The binder, a nanobody, covered a patch of strands, flanking loops and a short stretch of helix on a pyridoxamine 5'-phosphate oxidase N-terminal domain-containing protein. This surface mixed aromatic, aliphatic and charged side chains. Every structure and binding outcome here was computed rather than measured.

Target: MASIPTEFQDLFEKQTFAHVATLLPNGAPHVTPVWIDYDADAERLLVNTERDRRKEKNVRNDPRVAVSMTDPDNPYRMLSVTGEVDDLTTDGAREHIDDLAHRYMGEDEYPNPIETERVIISISPERVSHFEA

Starting binder: DVQLVESGGGLVQPGGSLRLSCAASGFTSSIDAMGWFRQAPGKEREFIGAISIEVGYTWYAYSEKGRFTISRDNSKNTLYLQMNSLRPEDTAVYYCAAKNEDEVTSYEYDYWGQGTLVTVSS

This is the structural model for those sequences.
């Protein structure tokens, strides 16, 4: 297991957009932008999405993922993580997406309609790569 | 079914500003992105930029110089294109589009509006 370096954990306190790669059933890559969070006590990256969106279906079939992000204040400062999903839960997922909406948009609640359920995808890091010019 | 209706086009002087709107209805959770395109007479349709529906991440065609801004009002399900510092070469029909990512090979925008004409002329 790898840890996120302390000096890069500020990326999870601001409006950093990440891109999460998951595997389609045929093994091809699928990549979408996400809001990103980090649970420092559990040492897990967190992604919140809706049940049955493509990324959520992909990780139920194959837990291997990669996440890449750049600092919104310095595009040459980056963090990349390869790891596996080790938990999928709806517990607390609505509160979590509302907290993210506050961080990214300044909203008290996530504004988009929710057709199914929110899901927290927990990612255990295996490799961490970073760079700052 | 997804339907997209553009509005806000018209005649504007060079250097002026215009905000286009795209009213969307019939969205499903499989719609991943909305975008703006334009087509000038005699030219191919040109990508301007897009926004992720789930998280509001925006991206723009490399040739854009920061004059155009995409935003979305989630409560009204409306996509906007703010165009500033308009030039005669921005004259085109502007299209709103939406992308379905439920298909593994769907890289194209699946739903299109009928377009709104923007004319930049002195």
């Amino acid at each position: 297991m790898a840890s996120i370096p302390t000096e890069f954990q500020d990326l999870f306190e601001k409006q950093t957009f990440a891109h999460v790669a998951t595997l389609l059933p045929n093994g091809a890559p699928h990549v979408t932008p996400v809001w990103i969070d980090y649970d420092a006590d559990a040492e897990r990256l967190l992604v919140n999405t809706e049940r049955d969106r493509r990324k959520e279906k992909n990780v139920r079939n194959d837990p291997r993922v990669a996440v890449s992000m750049t600092d919104p204040d310095n595009p040459y400062r980056m963090l990349s993580v390869t790891g596996e999903v080790d938990d999928l839960t709806t517990d607390g997922a609505r509160e979590h997406i509302d907290d993210l909406a506050h961080r990214y948009m300044g909203e008290d609640e996530y504004p988009n309609p929710i057709e199914t359920e929110r899901v927290i995808i927990s990612i255990s890091p295996e490799r961490v790569s970073h760079f700052e010019a | 079914d997804v339907q997209l209706v553009e509005s806000g086009g018209g005649l504007v002087q060079p250097g002026g500003s215009l905000r286009l709107s795209c009213a969307a209805s019939g969205f499903t959770s499989s719609i991943d992105a909305m975008g703006w395109f334009r087509q000038a007479p005699g030219k191919e349709r040109e990508f301007i930029g897009a926004i992720s529906i789930e998280v509001g991440y925006t991206w723009y065609a490399y040739s854009e110089k920061g004059r155009f801004t995409i935003s979305r009002d989630n409560s009204k399900n409306t996509l906007y294109l703010q165009m500033n510092s308009l030039r005669p070469e921005d004259t085109a029909v502007y299209y709103c589009a939406a992308k379905n990512e439920d298909e593994v090979t769907s890289y194209e925008y699946d739903y299109w509006g009928q377009g709104t004409l923007v004319t930049v002329s002195s």

Residues were numbered sequentially along each chain, not by an antibody scheme. Initially, the binder's CDR2 loop spanned target Phe17, Pro33 to Trp35, and the basic Arg53, Lys55 and Arg118, while CDR1 met target Arg53 and Glu115.

## Mutant 1

Modelling suggested that G56E+D102Q hindered recognition relative to the start. Binder Gly56 (CDR2) had only grazed target Phe17, and binder Asp102 (CDR3) target Lys57. The mutant could not be placed reliably, and such light contacts did not explain the loss.

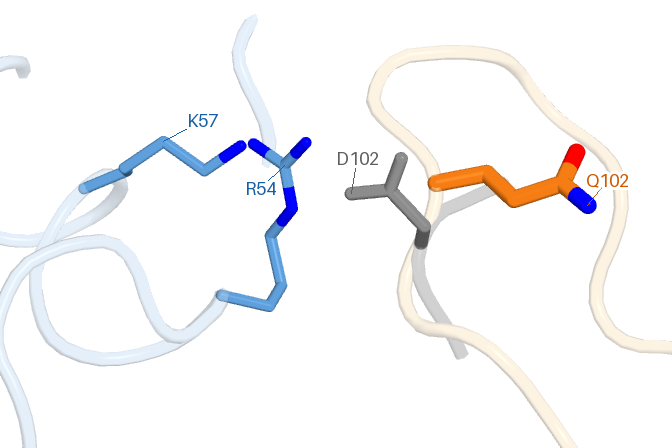
D102Q near target Arg54 and Lys57, with the old side chain gray, the new one orange and target residues blue. Throughout, dashed lines are the polar contacts of just the one model drawn; the description keeps to bonds found in a majority of the models.

## Mutant 2

Introducing E54N+G56P+Y57N+E101L lowered predicted affinity relative to the start. In CDR2, Glu54 had formed salt bridges with target Arg53, Lys55 and Arg118, while binder Tyr57 rested against target Phe17, His19 and Pro33. No dependable pose emerged, perhaps because both the charge and the ring were gone.

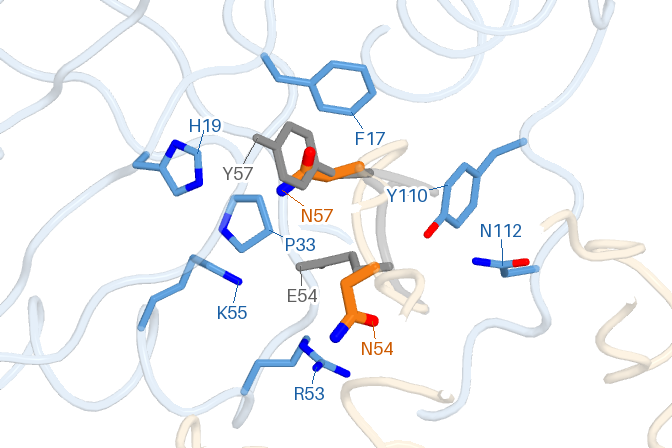
E54N+Y57N laid onto the earlier pose, near target Phe17, Pro33, Arg53 and Lys55.

## Mutant 3

The binder was altered by E101D+T105Y in CDR3, and its modelled grip tightened greatly. Glu101 had skimmed target His30 and Arg54, whereas the shorter Asp101 packed against His30 and hydrogen-bonded to it. Binder Asp102 gained a salt bridge to target Lys55, although binder Ser29 lost backbone hydrogen bonds. Position 105 made no steady contact before or after. Both swaps entered the current lead.

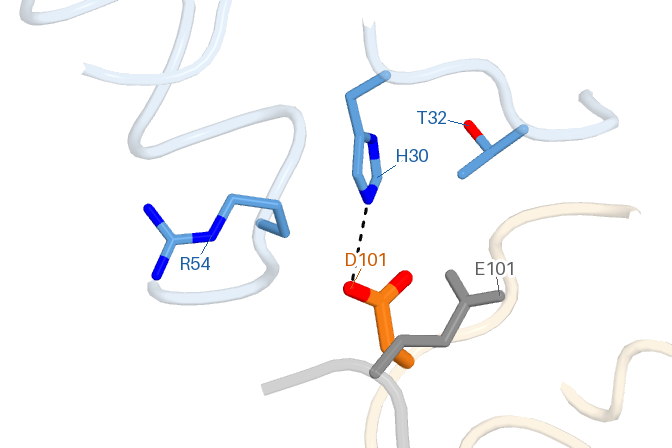
E101D beside target His30, Thr32 and Arg54.

## Mutant 4

The computed interface for F27Y+E54D was far worse than the current lead's. Binder Phe27 (CDR1) had no lasting contact, and the mutant's placement was uncertain. Shortening binder Glu54 may have strained its salt bridges in this setting, but neither swap was tested alone.

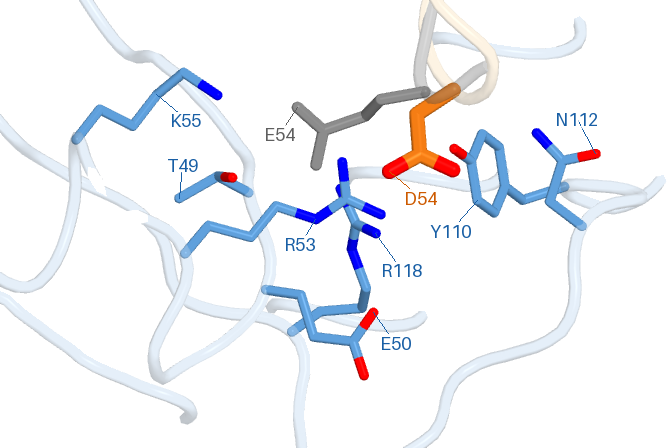
E54D laid onto the earlier pose, near target Arg53, Lys55 and Arg118.

## Mutant 5

Our model suggested that V55Y enhanced recognition, and it joined the current lead. Like valine, this CDR2 tyrosine lay against target Pro33, Val34 and Trp35, with a backbone hydrogen bond to Trp35. It left target Phe17 but hydrogen-bonded to the backbone of target Asn48, a plausible benefit of its reach and hydroxyl. The pose shifted, moving binder Asp101 from target His30 to Arg53 and Arg54.

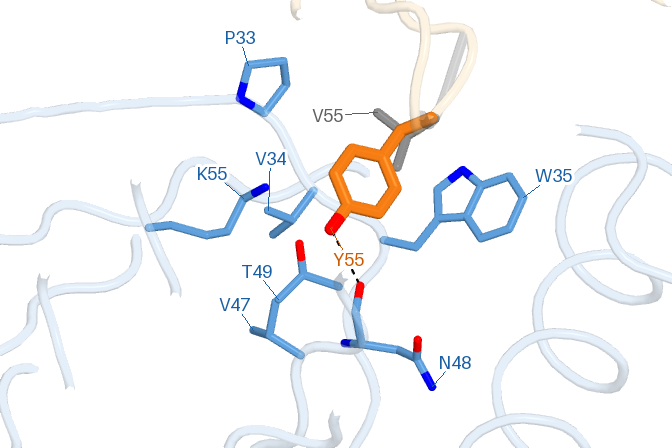
V55Y beside target Pro33, Val34, Trp35 and Asn48.

## Mutant 6

Introducing D102E+V104I into CDR3 lowered expected affinity. Binder Asp102 had paired with target Arg54 and Lys57; glutamate kept only Lys57. Isoleucine retained valine's packing against target Leu24 and Arg54 but lost His30. Either larger side chain may have fitted this pose less well.

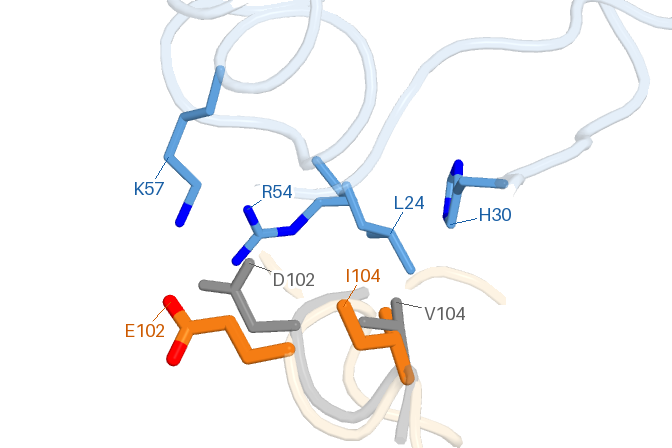
D102E+V104I beside target Leu24, His30, Arg54 and Lys57.

## Mutant 7

With D101E, the binder's predicted grip loosened sharply. Glutamate preserved aspartate's contacts with target Arg53 and Arg54. However, binder Asp102 lost its salt bridges, and binder Val104 left target Leu24. The extra methylene probably displaced the neighbouring part of CDR3.

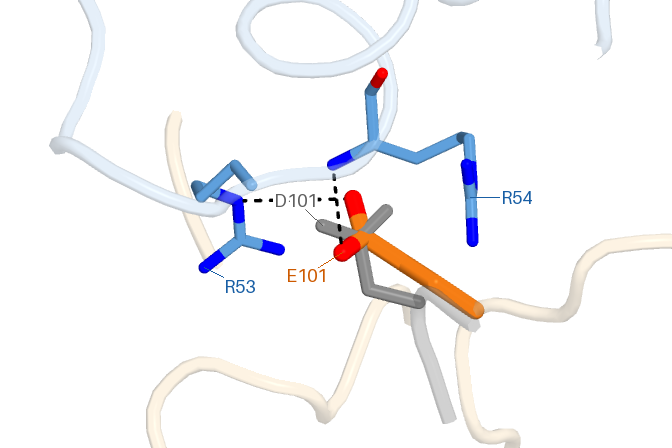
D101E beside target Arg53 and Arg54.

## Mutant 8

For Y55F+Y57H, the modelled interface was much poorer than the current lead's, with no trustworthy pose. Phenylalanine lacked the hydroxyl that had reached target Asn48, and histidine offered target Phe17 and Pro33 a smaller, more polar ring. Either could have mattered.

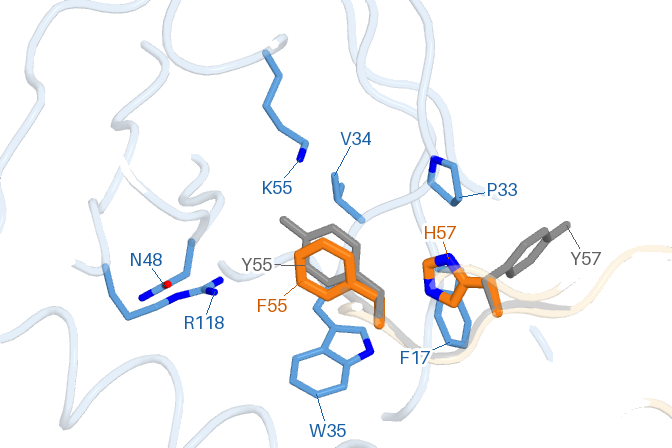
Y55F+Y57H laid onto the earlier pose, near target Phe17, Pro33, Trp35 and Asn48.

## Mutant 9

Modelling indicated that D102Y+Y105S severely hindered recognition. The swaps removed the acid paired with target Arg54 and Lys57, and a ring that by now lay against target Leu24 and Asn26. No pose was convincing, possibly because CDR3 had lost both supports.

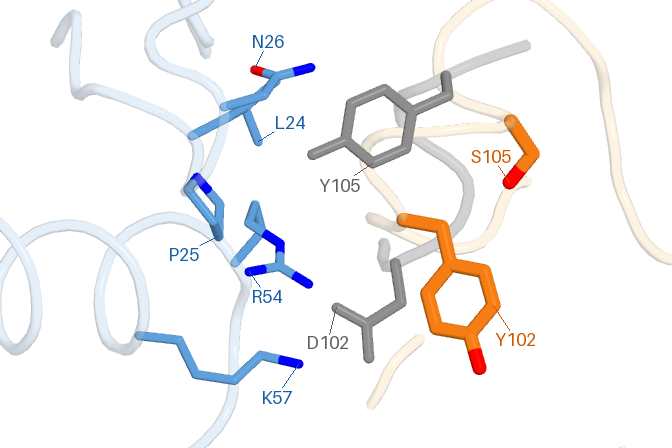
D102Y+Y105S near target Leu24, Asn26, Arg54 and Lys57.

## Mutant 10

Introducing S29E+I53W+Y55W+Y57F greatly lowered predicted affinity and left the pose unresolved. Binder Ser29 had hydrogen-bonded to target Glu50 and Glu115, so an acid there risked repulsion. The tryptophans may also have crowded CDR2, whose backbone had bonded to target Asn112 and Trp35.

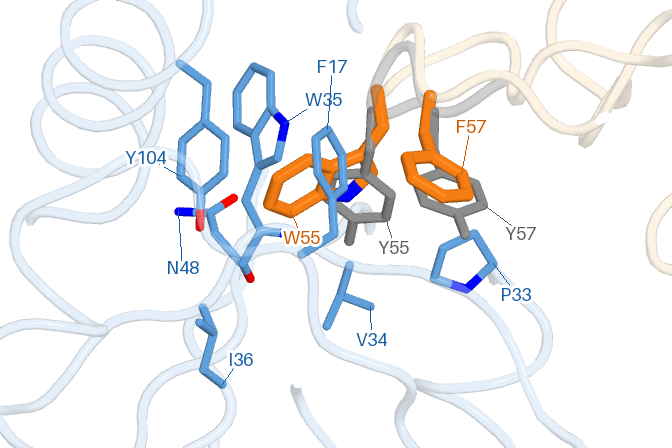
Y55W+Y57F laid onto the earlier pose, near target Phe17, Pro33, Trp35 and Asn48.

## Mutant 11

The binder was altered by S29K in CDR1, and its modelled grip stayed about the same. Lysine traded serine's side-chain hydrogen bonds for packing against target Glu50, Glu115 and Thr116. Backbone bonds to target Arg53 and Glu115 survived, which may explain the tolerance. The swap was not carried forward.

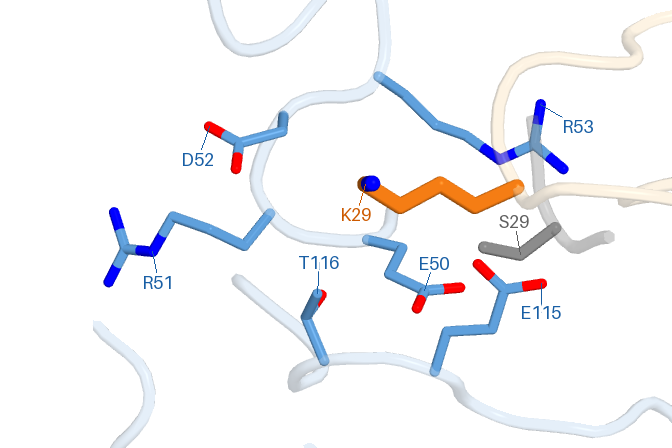
S29K beside target Glu50, Arg53, Glu115 and Thr116.

## Mutant 12

The interface for T28N+V104L was predicted to be worse than the current lead's. Binder position 28 only brushed target Glu115 either way. Binder Val104 had nestled against target Leu24, His30 and Arg54, whereas leucine scarcely reached Leu24, suggesting a preference for valine's compact shape. Binder Ser29 also lost its hydrogen bond to target Glu50.

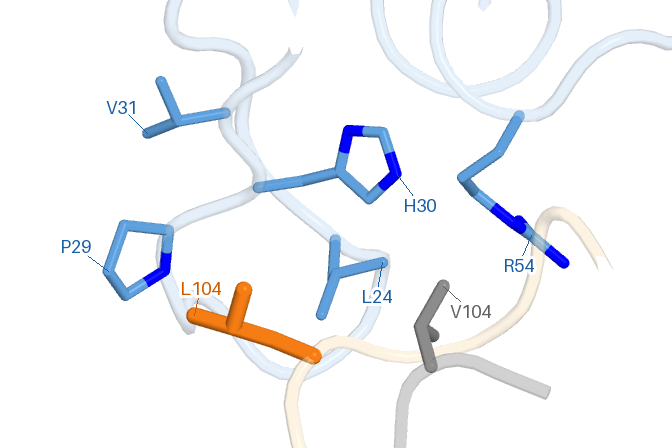
V104L beside target Leu24, His30 and Arg54.

## Mutant 13

Our model suggested that Y55V+D101E+Y105T+S106D strongly hindered recognition, and it found no reliable placement. The first two swaps restored residues that had fared worse in single comparisons, probably accounting for some of the loss. Threonine also removed the ring against target Leu24 and Asn26; binder Ser106 had no steady partner.

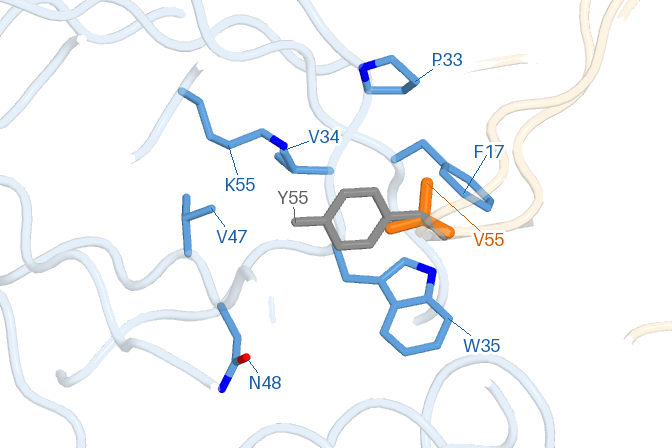
Y55V near target Pro33, Val34, Trp35 and Asn48.

## Mutant 14

Introducing S52V+E54D+G56A+D102E raised predicted affinity, and all four entered the current lead. In a shifted pose, binder Val52 packed against target Pro33, which serine had only grazed, while binder Ala56 made no steady contact. Binder Asp54 kept salt bridges to target Arg53 and Arg118 and added a hydrogen bond to Tyr110, but lost Lys55 and Thr49 and sat near the like-charged Glu50.

Binder Glu102 left target Arg54 and Lys57 for Thr32 and Lys55, perhaps compensating. Binder Asp101 returned to target His30, and binder Tyr105 hydrogen-bonded to target His19, while binder Ser29 lost hydrogen bonds. E54D and D102E had each appeared in poorer mutants, so their value probably depended on the surrounding residues.

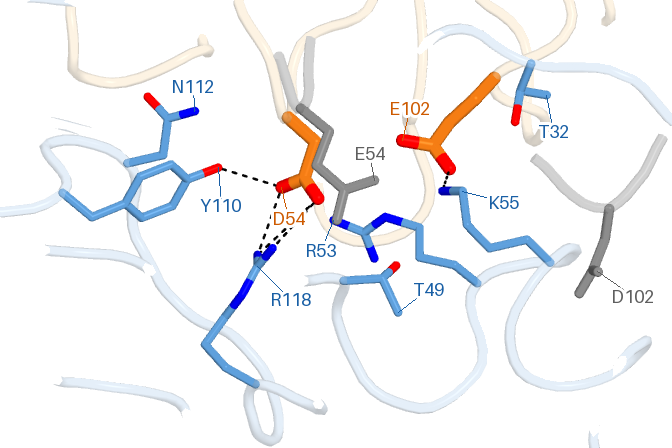
E54D+D102E beside target Thr32, Arg53, Lys55, Tyr110 and Arg118.

## Mutant 15

With V52P+Y55Q+D101I+Y105W, the computed grip loosened greatly and the pose became uncertain. Proline may have distorted CDR2, and glutamine removed the ring against target Pro33 to Trp35. In CDR3, isoleucine could not reproduce aspartate's hydrogen bond to target His30, and tryptophan changed the group facing target His19.

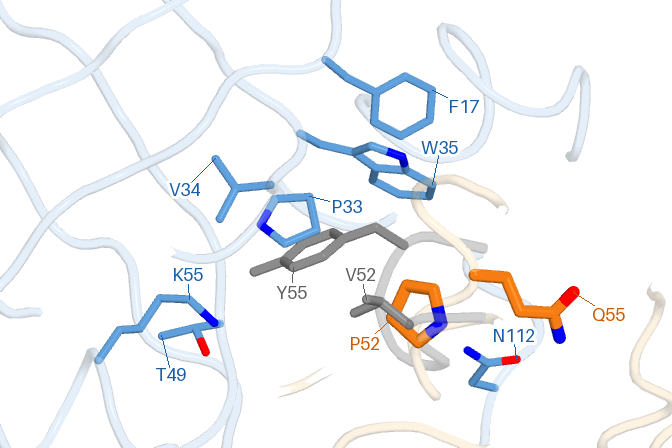
Y55Q+V52P laid onto the earlier pose, near target Pro33, Val34 and Trp35.

## Mutant 16

The predicted interface for D54W+Y55Q fell far below the current lead's, without a dependable pose. A bulky neutral ring replaced the acid facing target Arg53 and Arg118, and a flexible amide replaced binder Tyr55. Charge pairing and packing probably both suffered.

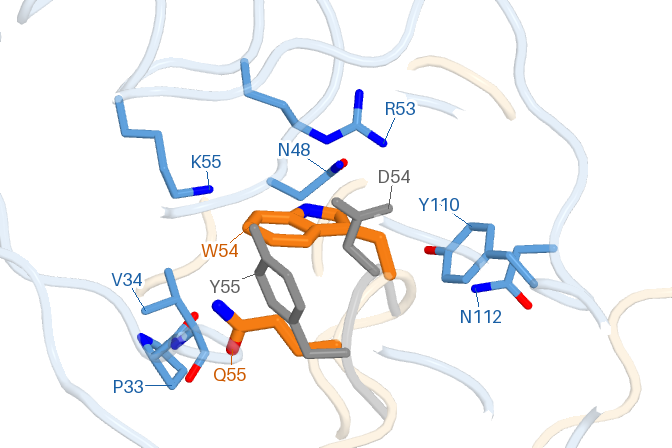
D54W+Y55Q laid onto the earlier pose, near target Pro33, Asn48, Arg53 and Tyr110.

## Mutant 17

Modelling suggested that S29R+D54R+Y55N+Y105L badly hindered recognition. No placement was credible, but binder Arg54 would be expected to repel target Arg53 and Arg118. The tyrosines that had met target Trp35 and His19 were also gone, so no single swap could be blamed.

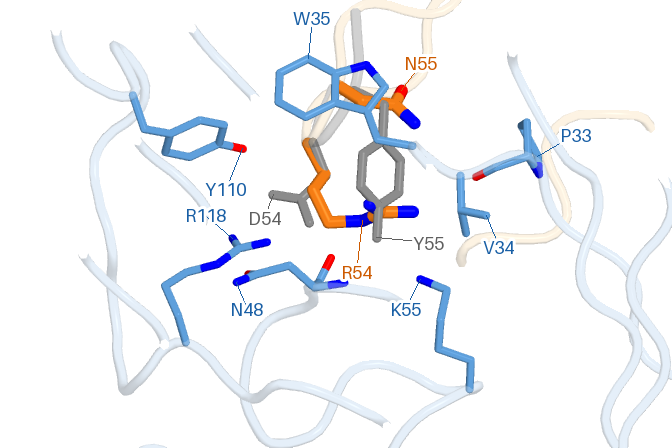
Y55N+D54R laid onto the earlier pose, near target Trp35, Asn48, Lys55 and Arg118.

## Mutant 18

Introducing Y57I+E102Y sharply lowered expected affinity and left the binder's position in doubt. Isoleucine may have covered target Phe17 and Pro33 less well than a flat ring, and tyrosine could not keep the salt bridge from binder Glu102 to target Lys55.

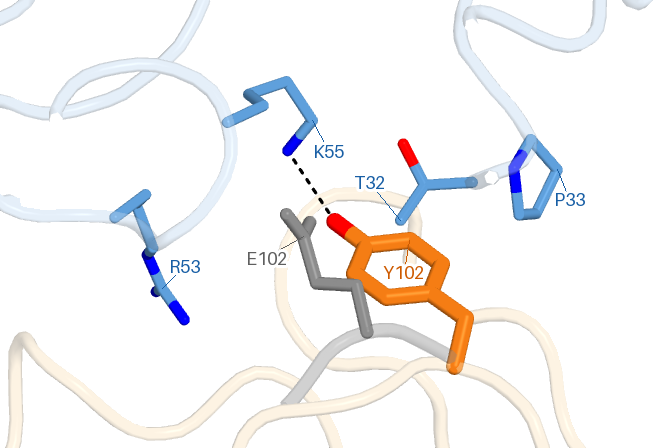
E102Y near target Thr32, Pro33, Arg53 and Lys55.

## What the predictions favored

Mutant 14 was the best overall, with a confidently modelled interface and predicted binding far better than the start's. It carried S52V+E54D+V55Y+G56A+E101D+D102E+T105Y.

Final binder: DVQLVESGGGLVQPGGSLRLSCAASGFTSSIDAMGWFRQAPGKEREFIGAIVIDYAYTWYAYSEKGRFTISRDNSKNTLYLQMNSLRPEDTAVYYCAAKNDEEVYSYEYDYWGQGTLVTVSS

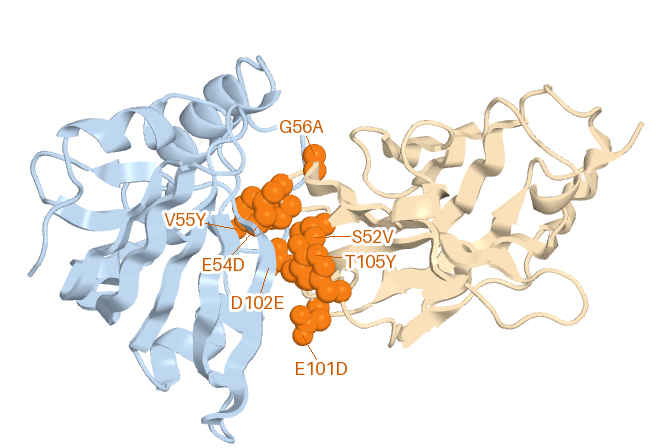
The whole final complex, with the target pale blue, the binder pale orange and side chains that differ from the start as orange spheres.

The predictions favored a CDR2 that combined charge pairing with packing: an acid at 54 facing target Arg53 and Arg118, tyrosine at 55 lying along target Pro33 to Trp35 and reaching Asn48, and tyrosine at 57 over target Phe17 and Pro33. Valine at 52 added packing, though its benefit was never isolated.

In CDR3, they favored aspartate over glutamate at 101, an acid at 102 near the target's basic residues, compact valine at 104 and tyrosine at 105. Binder position 29 accepted serine or lysine. Only the preferences at 55 and 101 rested on single swaps; the others were inferred from combinations. The changes to avoid were removing the acids at 54 and 102, replacing the interface tyrosines, and enlarging the side chains at 101 and 104.